A threonine in a loop of the target, a bacterial mRNA interferase, is the landmark of this site, touched by both CDR2 and CDR3 of the starting nanobody.

Target sequence: MPKATRGEIWAVEFDPAVGAEIRKVRPAVVMNARNVGRLPLCIVVPLTDWKPIFADCIWFTEIAPTLENGLTKLSGADAFQVKSFSENRLKQRLGRLADAEVTSIAAAIALCVGHR

Starting nanobody: DVQLVESGGGLVQPGGSLRLSCAASGRTSSIDIMGWFRQAPGKEREFIGAIRWSKNKIYYAVSEKGRFTISRDNSKNTLYLQMNSLRPEDTAVYYCAAVGGVLSARSSLFYDYWGQGTLVTVSS

Co-folded model of the target and the binder:
Amino acid sequence: MPKATRGEIWAVEFDPAVGAEIRKVRPAVVMNARNVGRLPLCIVVPLTDWKPIFADCIWFTEIAPTLENGLTKLSGADAFQVKSFSENRLKQRLGRLADAEVTSIAAAIALCVGHR
Amino acid sequence: DVQLVESGGGLVQPGGSLRLSCAASGRTSSIDIMGWFRQAPGKEREFIGAIRWSKNKIYYAVSEKGRFTISRDNSKNTLYLQMNSLRPEDTAVYYCAAVGGVLSARSSLFYDYWGQGTLVTVSS
Repeated sequence: MPKATRGEIWAVEFDPAVGAEIRKVRPAVVMNARNVGRLPLCIVVPLTDWKPIFADCIWFTEIAPTLENGLTKLSGADAFQVKSFSENRLKQRLGRLADAEVTSIAAAIALCVGHR
Repeated sequence: DVQLVESGGGLVQPGGSLRLSCAASGRTSSIDIMGWFRQAPGKEREFIGAIRWSKNKIYYAVSEKGRFTISRDNSKNTLYLQMNSLRPEDTAVYYCAAVGGVLSARSSLFYDYWGQGTLVTVSS
């Protein structure tokens, strides 16, 4: 049984990390497609503070705070930091993104992996 | 280098009210989010609500039904939790917590500083 579902935002432990990988416990969006894989893994995209320069970065998706998503300030979903790792790194559910935002993040991942 | 001290806990009858206080001292200029959590016996720590100090913006748990109100006193670096219409299921240790900047206030995992807690017991 998957611990988390697509579109949920969780507090995720990213350590141990190497080099430029995102670190610490951060909010992240679960991107798992339904019925993909049987191992207890999740695919996540971390959130960061939004910075104006990210508007020029096609792999970033802007996320405004809402009651439903549980964010306190304008954030960016960084698809270049997409991770596949153990669901045990997911510590606490924080909220959920709107479907349109999830779709935008999926498109950003597709760009990162060269999908046309 | 930041200390948080909760006070105001105690025994109260169902339907009663109680106001908790959390005084912050030390290097408080580094703090922007202060919040309240509670932990009932055998349960995980539960988010109640928080304030972003710089914006005076208050965030309540999604499950909050309007019985609890967060407020502050800037001159004393003090956060308050007003609890009304208390019920036995509100019995818990109530914790004050604080942190600088975060993207979400809802997880205890994001907070750097914690008080010792104050016990609230709701019983007839």

That threonine, T72, lies near strands bearing the target's nonpolar A11, V25, P27, L47 and L94. Numbering is sequential along each chain and follows no antibody scheme. All structures are modeled, and every effect on binding is a prediction, not a measurement. Each variant is built on and compared with the template, the best design so far.

### Variant 1

Y59M+F110Y ranks far worse than the starting design. In the template, binder Y59 in CDR2 rests against target T72 and hydrogen-bonds to its backbone, while F110 in CDR3 covers target A11, V25, R26, P27 and L94. The variant cannot be placed reliably, and the effects of its mutations cannot be separated.

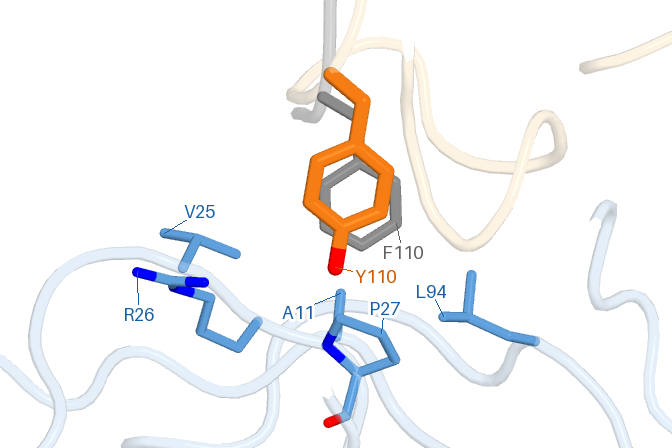
F110Y beside target A11, V25, R26, P27 and L94, with the old side chain gray, the new one orange and target residues blue. Each close-up shows one of several predicted models, with close polar atoms joined by dashes; a bond that most other predictions lack is treated as absent in the text.

### Variant 2

R106S+S108H, in CDR3, leaves the ranking essentially unchanged, and the template stays. Serine keeps a backbone hydrogen bond to target Q92 but gives up the arginine's bonds to the L67 and L94 backbones and its packing against G70 and L94. Binder residue 108 only grazes Q92 in either form. The arginine's contacts may be worth little overall.

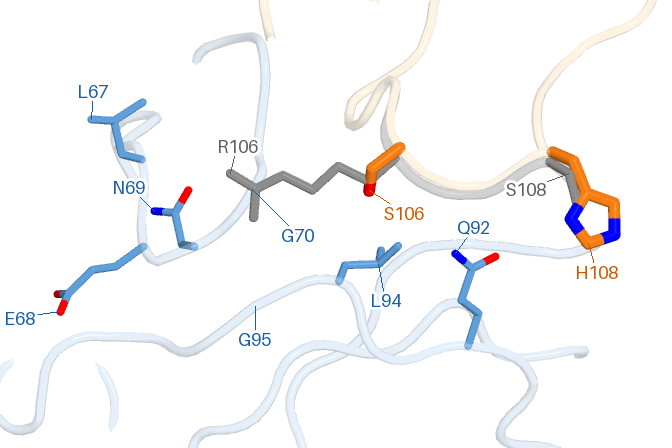
R106S+S108H near target L67, G70, Q92 and L94.

### Variant 3

S104L is greatly inferior by the score. It removes the CDR3 hydroxyl that bonds to the backbone of target G70, and no dependable complex emerges. Leucine may suit this polar contact poorly.

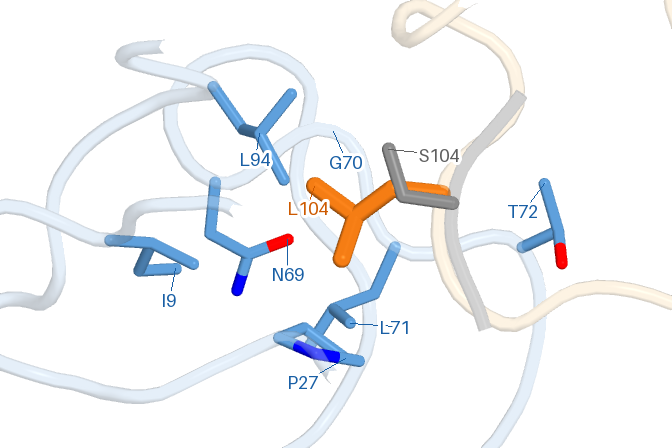
S104L beside target N69, G70 and L71.

### Variant 4

R52N+S108H is expected to enhance affinity and becomes the template. Binder R52 in CDR2 holds a positive charge near target K73, whereas the neutral asparagine makes no stable contact. Residue 108 still only brushes Q92, and binder R106 loses its backbone bond to Q92 and its packing against L94. Since S108H brings no evident gain in variant 2, relief of charge repulsion is the likelier cause, though it is not isolated.

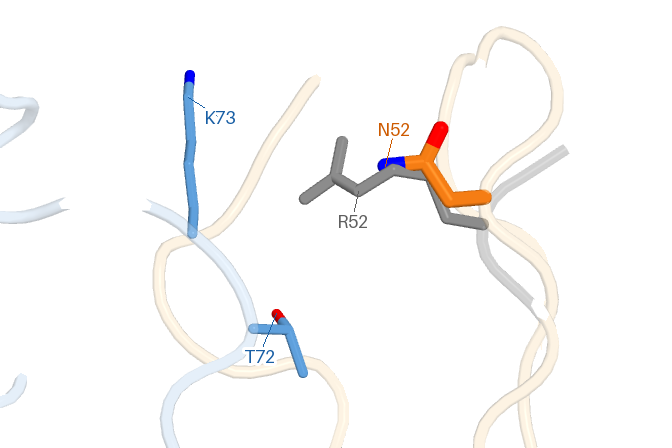
R52N near target T72 and K73.

### Variant 5

With L103M+R106K, the design ranks far worse. In the template's CDR3, L103 nestles among target P27, L47, T48, D49 and K73, its backbone bonded to T72, and R106 leans on G70. The variant's placement is too uncertain to show which mutation is responsible.

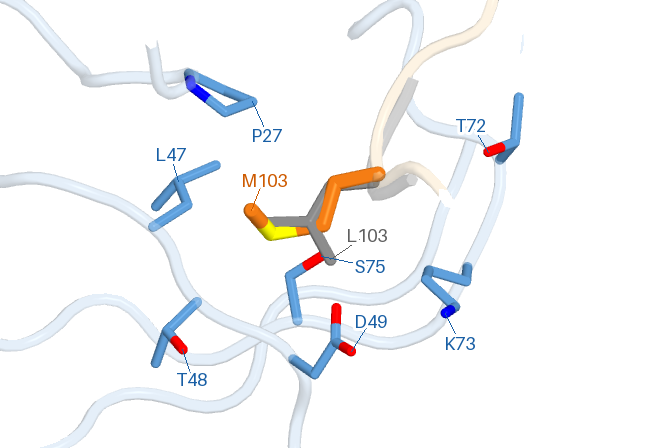
L103M among target P27, L47, T48, D49 and K73.

### Variant 6

F110V is expected to reduce affinity sharply. The template's phenylalanine spans the target patch formed by A11, V25, R26, P27 and L94. The variant has no trustworthy bound model, but a short, branched valine probably cannot cover that surface.

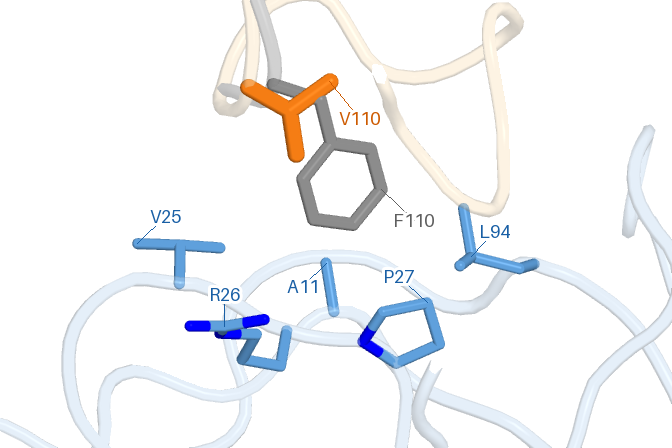
F110V over target A11, V25, R26, P27 and L94.

### Variant 7

H108E ranks worse. Histidine and glutamate alike make only glancing contact with target Q92, so the contacts do not explain the decline.

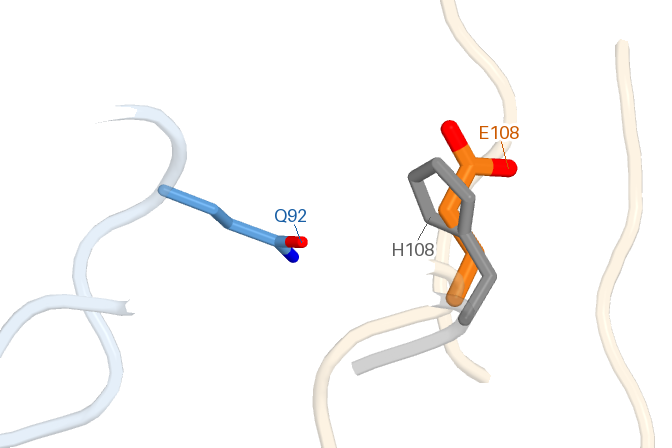
H108E next to target Q92.

### Variant 8

S107N+L109A, in CDR3, is inferior by the score. Asparagine preserves the serine's hydrogen bond to target Q92 and adds contact with A11, while alanine keeps the leucine's contact with V25 but no longer reaches K91. Binder R106 regains its backbone bond to Q92, yet both it and S104 let go of target G70. The losses plausibly outweigh the gains.

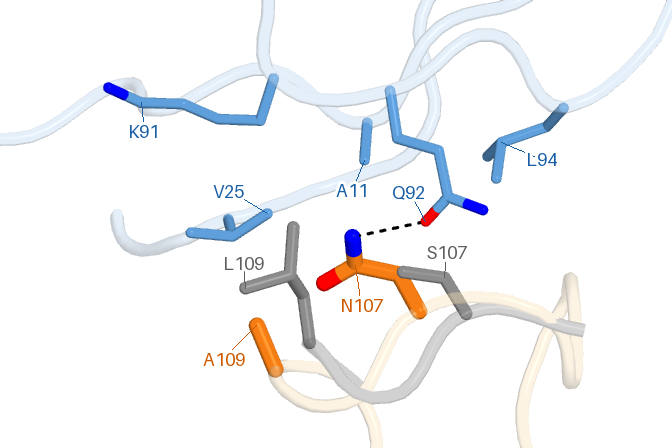
S107N+L109A with target A11, V25, K91 and Q92.

### Variant 9

N56G+G101P is superior by the score, and both mutations join the template. Binder position 56 in CDR2 has no lasting target contact before or after. In CDR3, the new proline skims target K73, where glycine had no stable partner, and R106 again lies against L94. Proline may stiffen the loop in a useful shape, although the added freedom of G56 could also contribute.

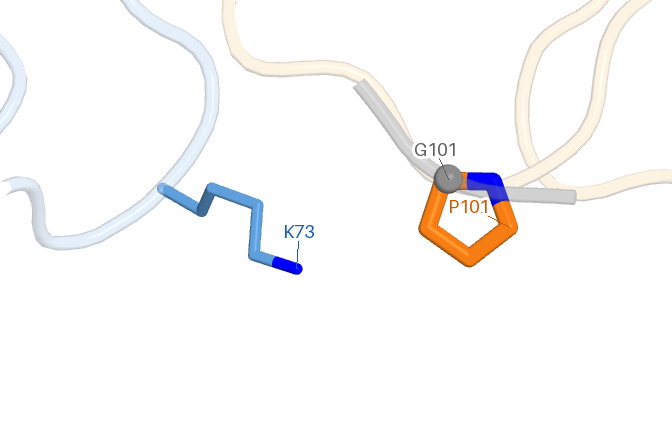
G101P near target K73.

### Variant 10

F110Y, now on its own, ranks far worse. Tyrosine meets the same target residues as phenylalanine, namely A11, V25, R26, P27 and L94, so no lost contact accounts for the drop. Its hydroxyl may be costly to bury against a largely nonpolar surface, which could also underlie the result of variant 1.

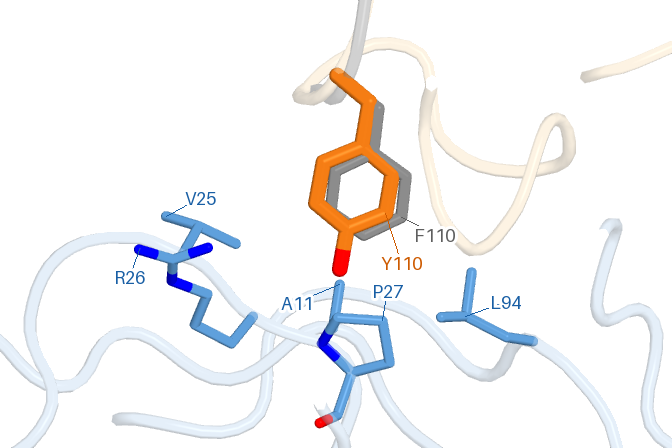
F110Y against target A11, V25, R26, P27 and L94.

### Variant 11

S104Y is expected to reduce affinity. Tyrosine trades the bond to the target's G70 backbone for one to that of N69 and lies against I9, P27, G70, L71 and L94. Nearby, binder A105 replaces V102 in bonding to T72, L109 reaches Q92, and R106 loses L67 and G70. The added packing apparently does not repay this rearrangement. Size alone is an unlikely explanation, since the smaller leucine causes a larger drop on the earlier template.

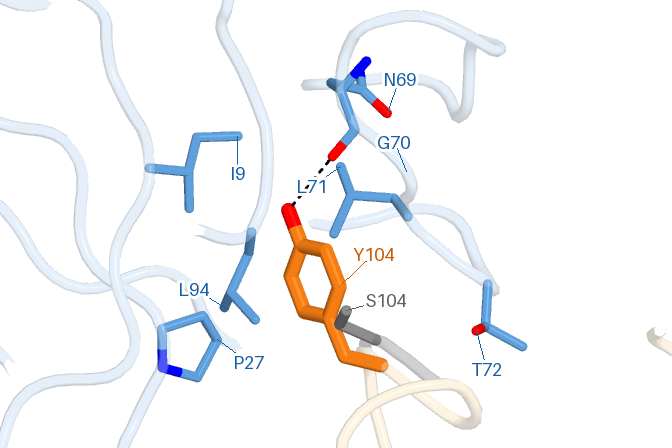
S104Y among target I9, P27, N69, G70, L71 and L94.

### Variant 12

S54A ranks about level with the template and is not retained. Neither side chain at this CDR2 position steadily engages the target, which fits the neutral result.

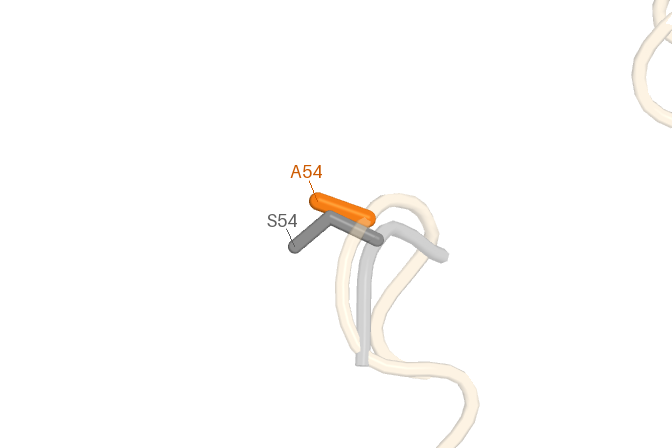
S54A, with no target residue close enough to be drawn.

### Variant 13

By the score, L103N+R106Q is far inferior. Template L103 occupies the target pocket around P27 and L47, and R106 bonds to the L67 and L94 backbones. The variant yields no reliable arrangement. A polar amide in the leucine's pocket is the likelier liability, given that losing the arginine is tolerated in variant 2.

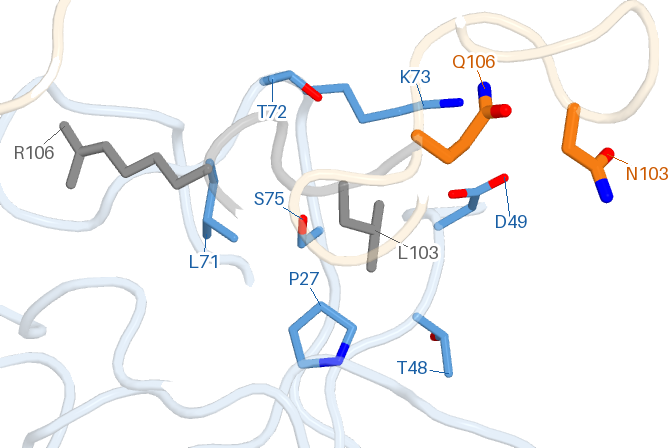
L103N+R106Q laid onto the earlier design's pose, near target P27, T48, D49, T72 and K73.

### Variant 14

V102T+L103M ranks worse. Both CDR3 positions keep their backbone bonds to target T72, and methionine retains the leucine's packing except at D49. The flexible methionine may fit less snugly than branched leucine, but a cost from the more polar threonine cannot be excluded.

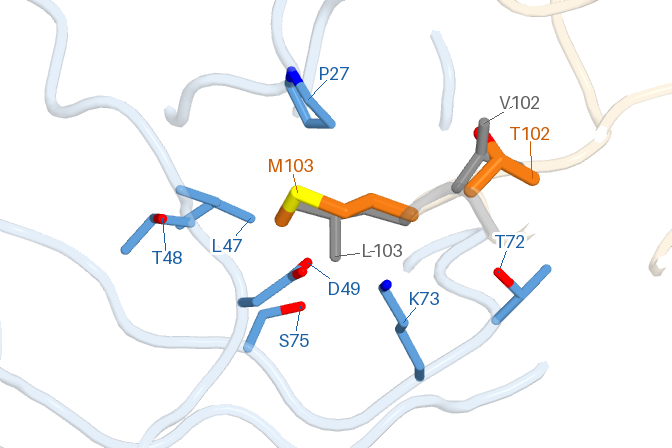
V102T+L103M with target P27, L47, D49, T72 and K73.

### Variant 15

For I33H+S107A, a large reduction in affinity is expected, and the binder's position becomes uncertain. Alanine cannot make the hydrogen bond from binder S107 to target Q92. I33 in CDR1 has no persistent target contact, but histidine there might disturb the neighboring loops, so either mutation could be responsible.

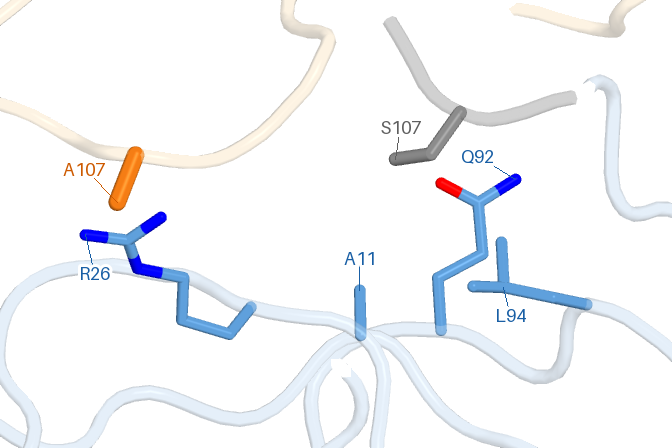
S107A laid onto the earlier design's pose, near target A11, R26, Q92 and L94.

### Variant 16

F110L is inferior by the score. Leucine holds on to target V25 but loses A11, R26, P27 and L94. Nonpolar character alone seems insufficient without the broad face of the ring.

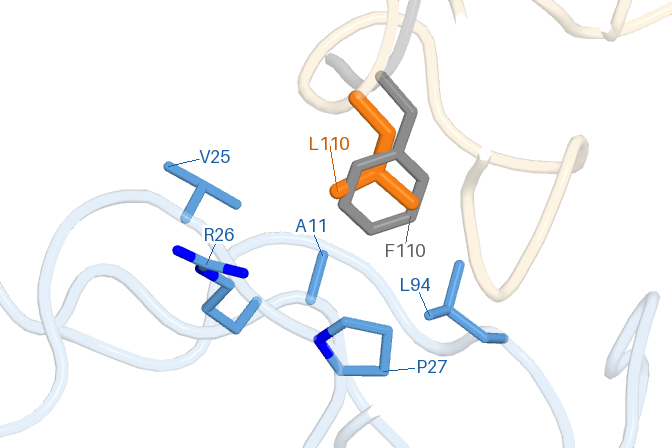
F110L beside target A11, V25, R26, P27 and L94.

### Variant 17

S107D+F110M ranks much worse. Aspartate touches target Q92 and L94 but lacks the serine's hydrogen bond, and methionine reaches only A11 and P27 of the phenylalanine's patch. Binder A105 takes over from V102 at T72, while R106 loses L67 and G70. Thinner packing and a charge beside a nonpolar residue may both contribute.

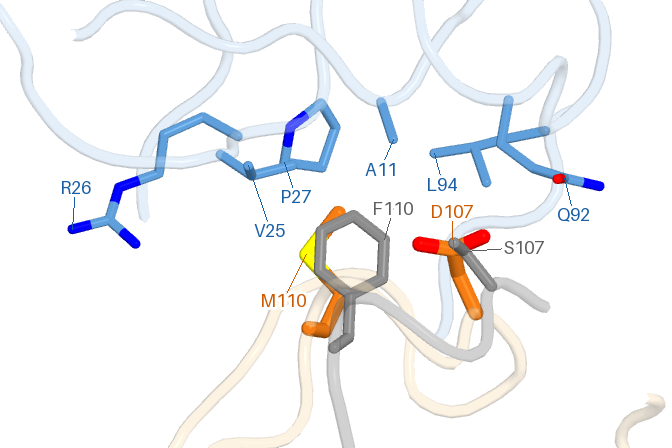
S107D+F110M with target A11, V25, P27, Q92 and L94.

### Variant 18

R106Y ranks better and is carried forward. Tyrosine gives up the arginine's contacts with target L67 and L94 and lies against G70 and T72. Binder L103 gains a backbone-to-backbone bond with K73 and contact with S75, and A105 replaces V102 in bonding to T72. The ring may seat CDR3 more closely along the target loop, a gain attributable here to a single mutation.

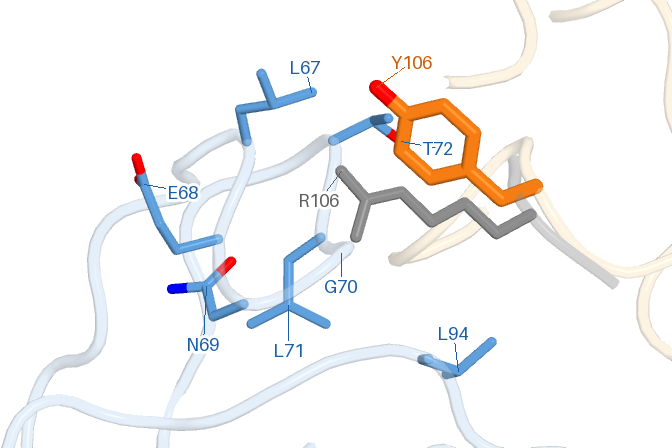
R106Y near target L67, G70, T72 and L94.

### Resulting design

The best design is variant 18, which carries R52N+N56G+G101P+R106Y+S108H. It ranks far better than the start, and its interface is predicted with confidence.

Final sequence: DVQLVESGGGLVQPGGSLRLSCAASGRTSSIDIMGWFRQAPGKEREFIGAINWSKGKIYYAVSEKGRFTISRDNSKNTLYLQMNSLRPEDTAVYYCAAVGPVLSAYSHLFYDYWGQGTLVTVSS

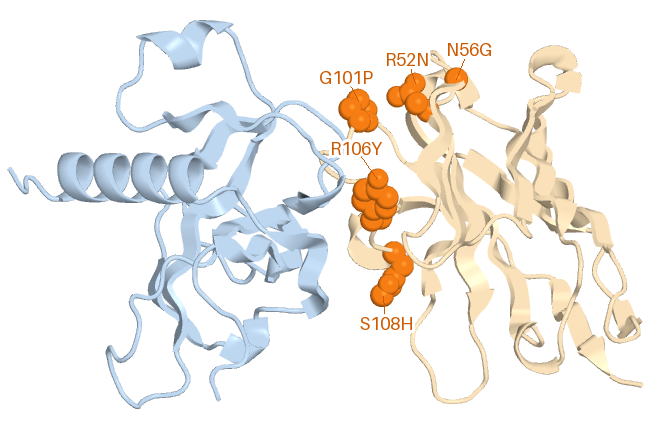
The whole final complex, with the target pale blue, the binder pale orange and side chains that differ from the start as orange spheres.

### What the target asks of a binder

The predictions favor an interface carried by CDR3, with leucine at 103 in the target pocket around P27 and L47 and phenylalanine at 110 across A11, V25, R26, P27 and L94. Between them, they favor serines at 104 and 107 to bond with target G70 and Q92, tyrosine at 106 against G70 and T72, and a backbone that pairs with T72 and K73. Binder Y59 and L109 add packing, though neither is varied alone. A neutral residue at 52 and proline at 101 also appear helpful, each on the evidence of a paired mutation.

The models disfavor tyrosine or aliphatic replacements at binder position 110, leucine or tyrosine at 104, and glutamate at 108. Less directly, they argue against methionine or asparagine at 103, replacing the serine at 107, and placing a positive charge beside target K73.